The target was an HxlR family transcriptional regulator from Bacteroidota.

Target sequence: MYERKLPVETECGLHLFMEVLNGKWKIKLIWCIHCGINRPGELRRKIPKASRRLLDTQLTQLVEHGILSKTSFDQKPLKVEYKLTRLGESLIPVIESTAKWGEANRSILEPLFSPV

Starting minibinder: SDEMLEYLMYGLDEVDSHIDDPEADKAWAAAYGALETVEKTGEGKQELVSALENYVAVVERKGDKDARAAAKELKDLVKKYKRELQ

Nothing was tested at the bench; all structures and effects on binding are computed predictions.

## Two aromatics on helix 2

The first variant, p.Trp28Phe/p.Tyr32Ala, was predicted to underperform the starting design, which remained the template, the best design so far. The binder's Trp28 had rested against target Gly41, Arg44 and Arg45, and its Tyr32 against Gly41 and Arg45. With both side chains reduced, no reliable binding arrangement emerged. Broad rings can cover a glycine and lie along arginines, so lost surface was a plausible cause, though neither substitution could be blamed alone.

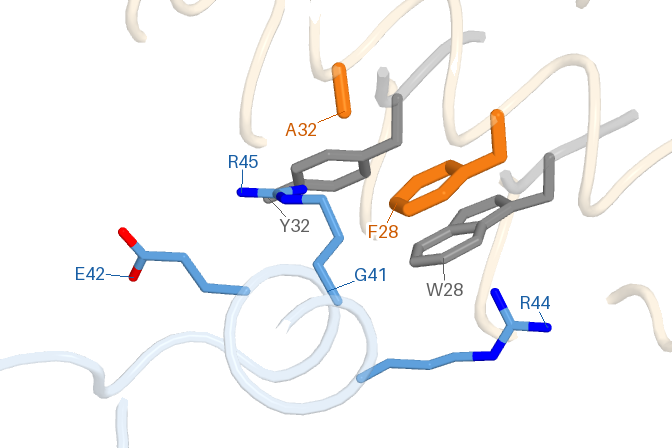
The p.Trp28Phe/p.Tyr32Ala sites near target Gly41, Arg44 and Arg45, with old side chains gray, new ones orange and target residues blue. These views use one predicted model apiece and draw its polar contacts as dashes; the text counts only contacts that most of the models share.

## A pair of tyrosines

On this prediction, p.Tyr10Phe/p.Tyr32Ala would make binding weaker, and it was dropped. Tyr10, on the binder's helix 1, had hydrogen-bonded to target Arg39 and touched Arg39, Pro77 and Lys79. The variant could not be placed with confidence. Phenylalanine lacks tyrosine's hydroxyl, but the missing ring at binder position 32, shared with the previous variant, could equally have been responsible.

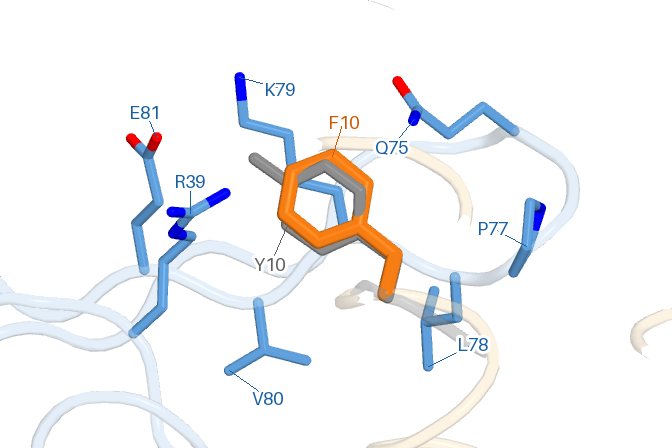
The p.Tyr10Phe substitution near target Arg39, Pro77 and Lys79.

## Tryptophan at position 16

Next came p.Asp16Trp, which was expected to hurt binding and was not kept. Asp16, on the binder's helix 1, had formed salt bridges with target Arg44 and Arg52, while its backbone hydrogen-bonded to Arg52. The variant's placement was uncertain, probably because a neutral ring could not replace a carboxylate between two positive charges.

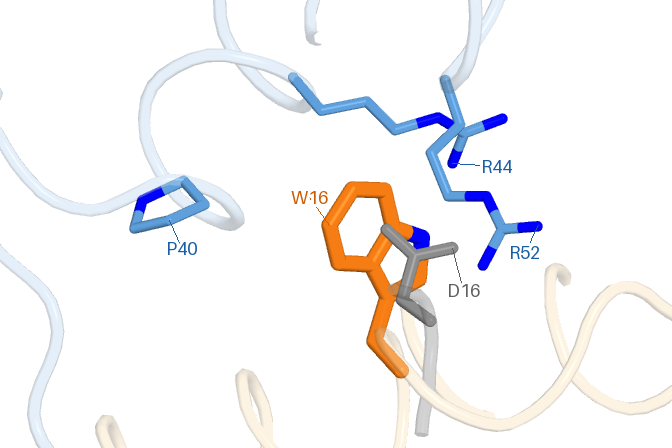
The p.Asp16Trp substitution near target Arg44 and Arg52.

## Proline at position 13

With p.Asp13Pro present, the binder's hold was predicted to loosen, so the template stayed. The binder's Asp13 had hydrogen-bonded to the backbone of target Gly41, and the variant yielded no dependable complex. Proline's side chain cannot accept that bond, and it may also have distorted helix 1.

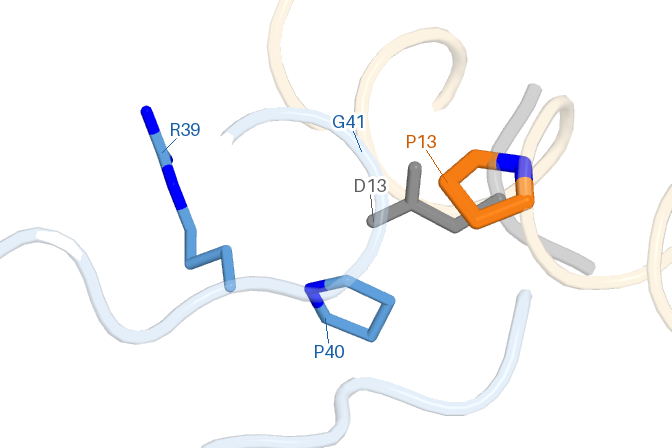
The p.Asp13Pro substitution near target Pro40 and Gly41.

## Lysine at position 9

Modelling indicated that p.Met9Lys strengthened the interface, and this variant became the template. Met9, on the binder's helix 1, had only grazed target Arg39. Lysine put a positive charge close to that arginine, which would ordinarily be unfavorable, so these contacts did not explain the gain.

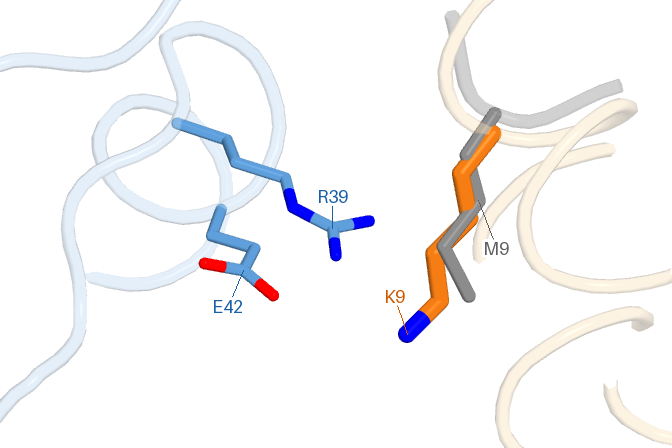
The p.Met9Lys substitution near target Arg39 and Glu42.

## Asparagine at position 10

The p.Tyr10Asn variant outperformed the template in the prediction and replaced it. Like tyrosine, the binder's Asn10 hydrogen-bonded to target Arg39 and lay against Pro77 and Lys79, although it no longer nestled against Arg39. The binder's Lys9 also ceased to crowd that arginine. A small amide evidently supplied the polar contact without a ring, and reduced repulsion may have helped.

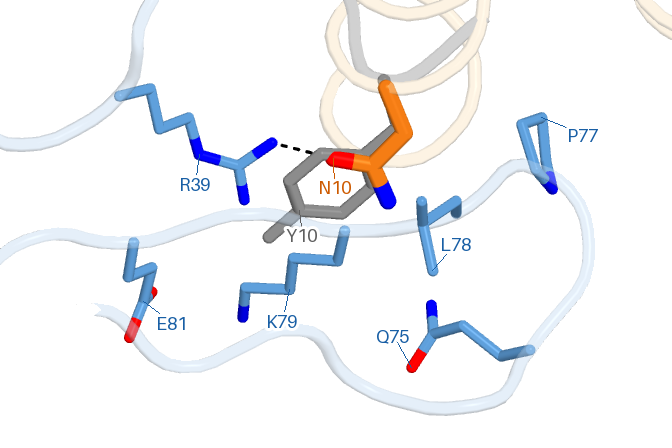
The p.Tyr10Asn substitution near target Arg39, Pro77 and Lys79.

## Tyrosine at position 19

By the computed result, p.Ile19Tyr would weaken binding, and it was set aside. Ile19, in the binder loop after helix 1, only brushed target Arg52 in this template, and tyrosine made no lasting contact with the target. So small a contact change hardly explained the outcome, though the loop's shape may have been affected.

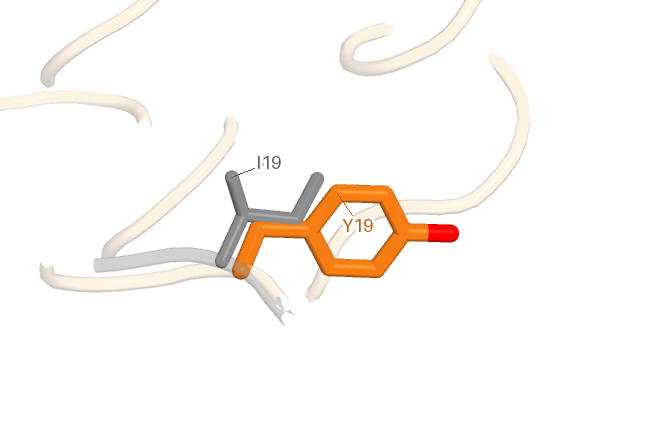
The p.Ile19Tyr substitution, with no target residue close enough to be drawn.

## Tyrosine at position 16

Then came p.Asp16Tyr, predicted to hurt binding badly and likewise discarded. In this template, the binder's Asp16 touched target Arg44 and Arg52, with a salt bridge to the first and a backbone hydrogen bond to the second. Tyrosine left the complex without a trustworthy arrangement. As with tryptophan, an aromatic ring seemed a poor exchange for negative charge.

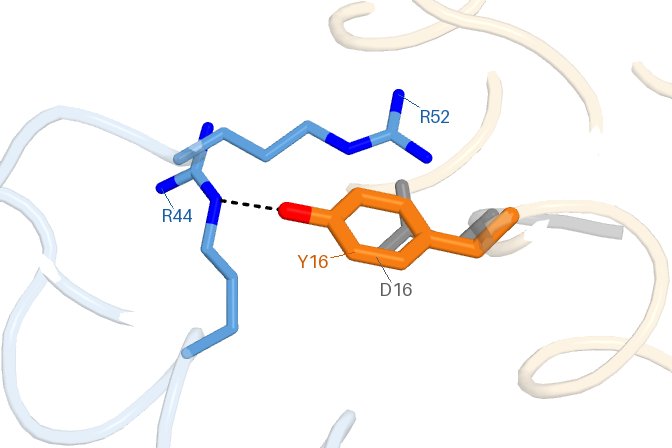
The p.Asp16Tyr substitution near target Arg44 and Arg52.

## Serine at position 14

With p.Glu14Ser in place, the binder's grip was expected to stay about the same, and the template was retained. Glu14, on the binder's helix 1, had hydrogen-bonded to the backbone of target Leu78, whereas the shorter serine made no persistent contact. That bond apparently contributed little overall, perhaps because it only replaced bonds the glutamate could make with water.

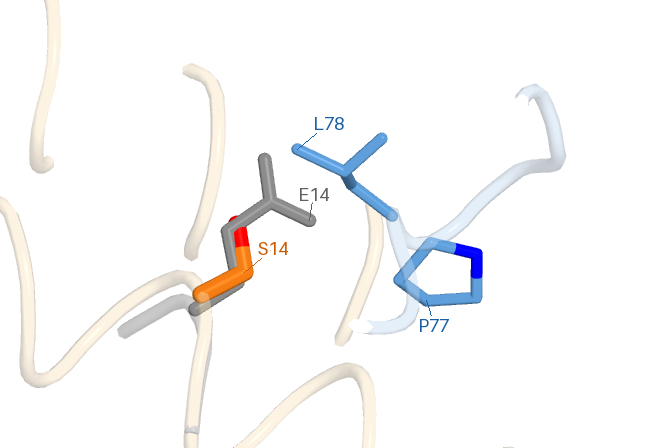
The p.Glu14Ser substitution near target Pro77 and Leu78.

## Leucine and lysine on helix 1

The model suggested that p.Glu14Leu/p.Asp16Lys greatly weakened the interface, and neither substitution was kept. No convincing complex formed. On the binder, Leu14 lacked glutamate's means of bonding to the backbone of target Leu78, while Lys16 reversed the charge facing target Arg44 and Arg52. Since serine had been tolerated at position 14, the reversal was the likelier cause, although this pair could not establish that.

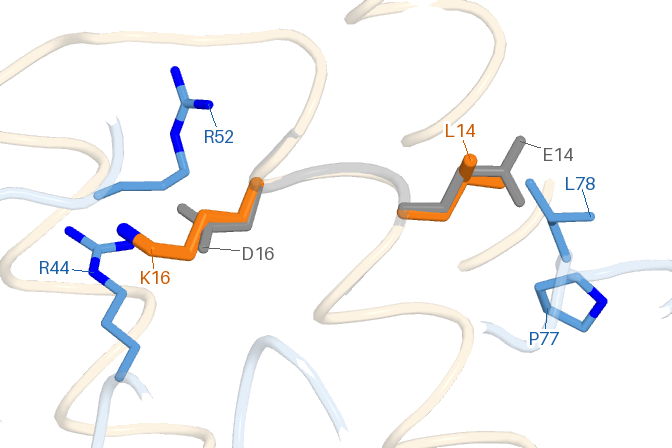
The p.Glu14Leu/p.Asp16Lys variant laid onto the earlier design's pose, near target Arg44, Arg52, Pro77 and Leu78.

## Asparagine at position 16

The p.Asp16Asn variant fell far below the template in predicted binding and went no further. The binder's Asn16 made a hydrogen bond to target Arg44 in place of aspartate's salt bridge, and the contacts with Arg52 disappeared. Because asparagine is nearly the same size and shape as aspartate, this comparison pointed to the charge itself as what mattered.

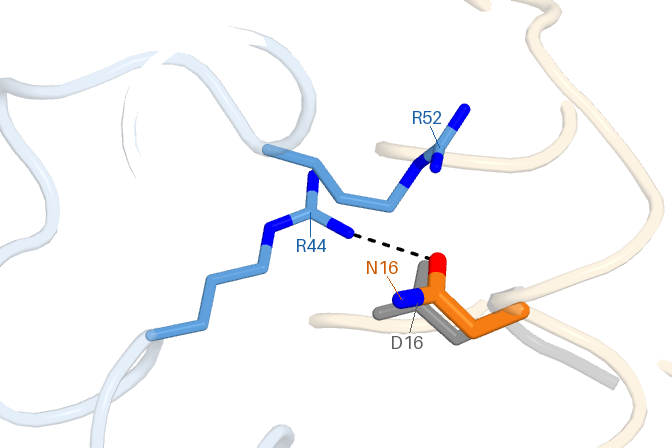
The p.Asp16Asn substitution near target Arg44 and Arg52.

## Two glutamates

According to the prediction, p.Glu14Gln/p.Glu73Asp would make binding stronger, and both substitutions entered the template. The binder's Gln14 kept the hydrogen bond to the backbone of target Leu78 and also settled against that residue. On helix 4, Glu73 had merely touched target Lys76 in the preceding template, while Asp73 added a salt bridge to it.

Elsewhere, the binder's Lys9 returned to lie against target Arg39 despite their like charges, and its Asp16 lost some close contact with target Arg44 while keeping the salt bridge. Either substitution, or both, could have produced the gain.

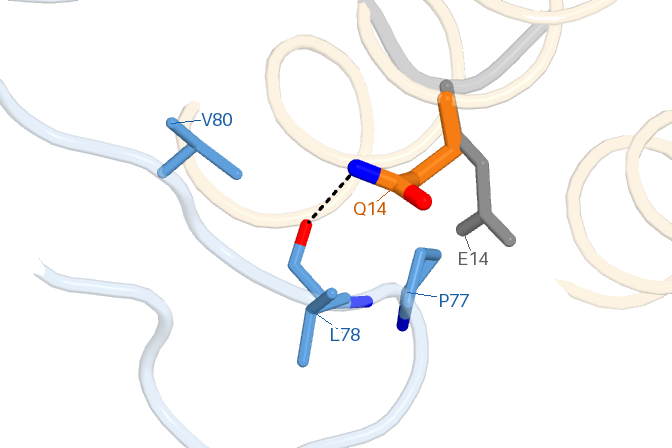
The p.Glu14Gln substitution near target Pro77, Leu78 and Val80.

## Alanine at position 16

Next was p.Asp16Ala, expected to hurt binding severely, so the template stood. The binder's Asp16 now bridged both target Arg44 and Arg52, which alanine scarcely reached. The binder's Asp20 picked up a salt bridge to Arg52, apparently too little to compensate, while its Asp73 sat less snugly against target Lys76 and its Lys9 no longer crowded Arg39. With no added bulk to blame, lost charge again seemed the best explanation.

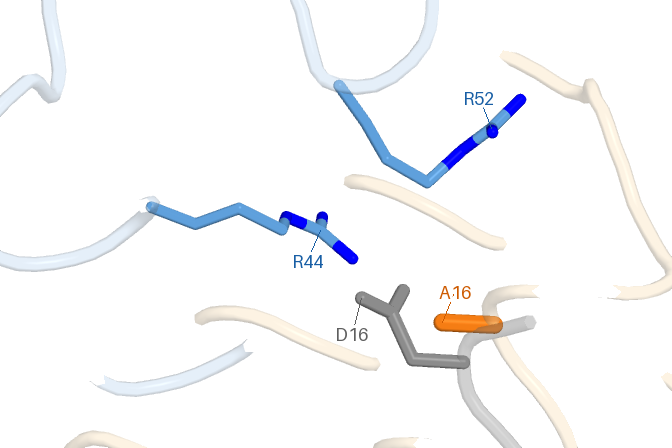
The p.Asp16Ala substitution near target Arg44 and Arg52.

## Lysine at position 13

Once p.Asp13Lys was present, the binder's hold was predicted to loosen sharply, and the variant was discarded. The binder's Asp13 had sat against target Pro40 and hydrogen-bonded to the backbone of Gly41. With lysine, no credible placement was found. Like proline, it could not accept a hydrogen bond through its side chain, and its charge probably suited the arginine-rich surroundings poorly.

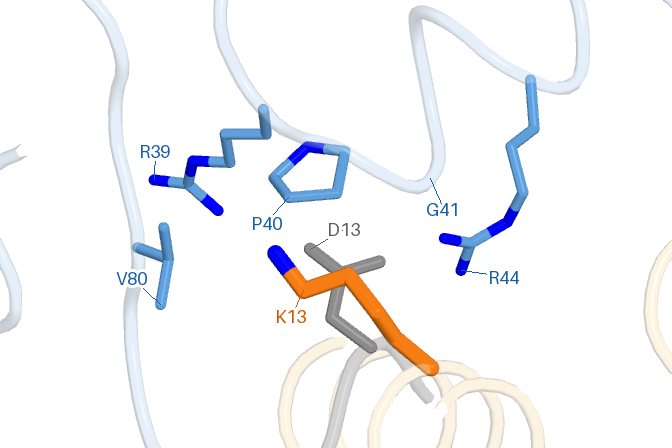
The p.Asp13Lys substitution near target Arg39, Pro40, Gly41 and Arg44.

## Glutamate at position 77

The model indicated that p.Leu77Glu strengthened the interface, making this the new template. On the binder's helix 4, both leucine and glutamate leaned against the target's Pro77, so the contacts did not account for the improvement. Extra negative charge may have complemented the positive target surface, but the glutamate formed no salt bridge to it.

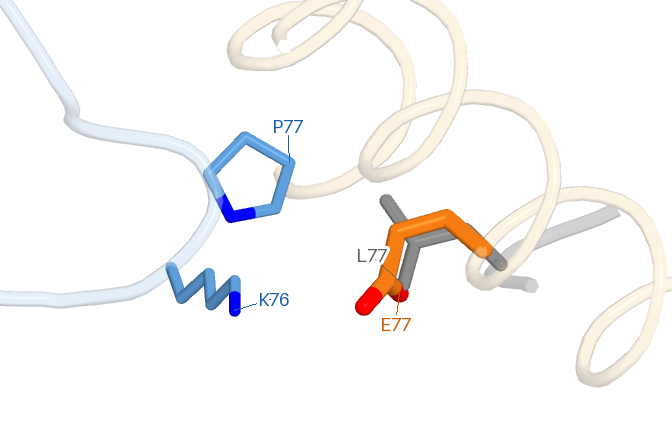
The binder's p.Leu77Glu substitution near target Lys76 and Pro77.

## Positions 2 and 33

The p.Asp2Ser/p.Gly33Ala variant was predicted to underperform the template and was not adopted. Binder position 2, on helix 1, had no stable target contact with either residue, and position 33, on helix 2, only skimmed target Arg45 before and after. However, the binder's Asp16 lost its salt bridge to target Arg52. That may have caused the decline, although it could not be traced to either substitution.

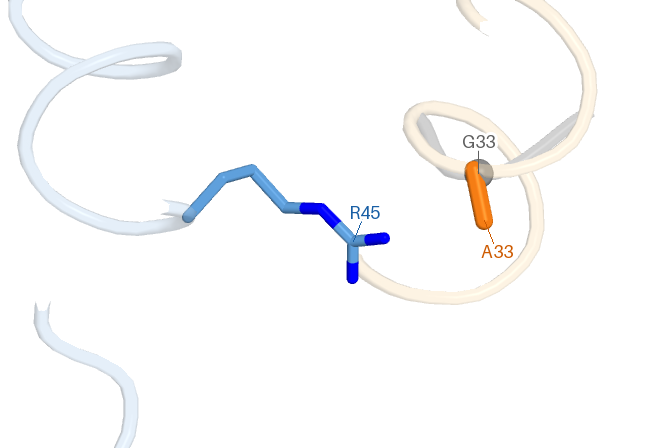
The p.Gly33Ala substitution near target Arg45.

## What the predictions favored

The best design carried p.Met9Lys/p.Tyr10Asn/p.Glu14Gln/p.Glu73Asp/p.Leu77Glu. It was predicted to bind far better than the starting design, with a confidently modelled interface. Here the binder's Lys9 formed a salt bridge to target Glu42, a possible reason for its earlier benefit.

Final minibinder: SDEMLEYLKNGLDQVDSHIDDPEADKAWAAAYGALETVEKTGEGKQELVSALENYVAVVERKGDKDARAAAKDLKDEVKKYKRELQ

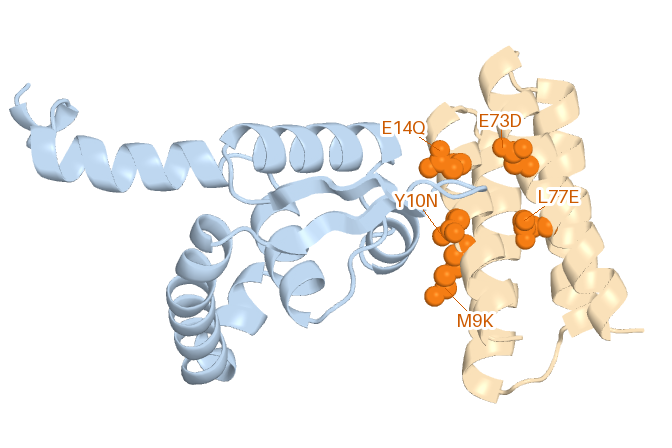
The whole final complex, with the target pale blue, the binder pale orange and side chains that differ from the start as orange spheres.

The predictions favored an acidic binder face against this target's arginines and lysines. The clearest requirements were the binder's Asp16, paired with target Arg44 and Arg52, and its Asp13, bonded to the backbone of target Gly41. Binder Glu6, Asp20, Asp25 and Glu36 added salt bridges to target Arg39, Arg53, Arg44 and Arg45 respectively, though none was varied.

The favored design also kept large aromatics at binder positions 28 and 32, covering target Gly41 and Arg45. Along the target loop from Lys76 to Leu78, it placed amides at binder positions 10 and 14 and acids at 73 and 77, with the substitutions at 14 and 73 supported only as a pair. Positive charge was favored at binder position 9, within reach of target Glu42.

On the binder, the predictions argued against tyrosine at position 19, against the paired substitutions that removed the ring at 32, and against proline or lysine at 13. Most consistently, they argued against giving up the negative charge at position 16.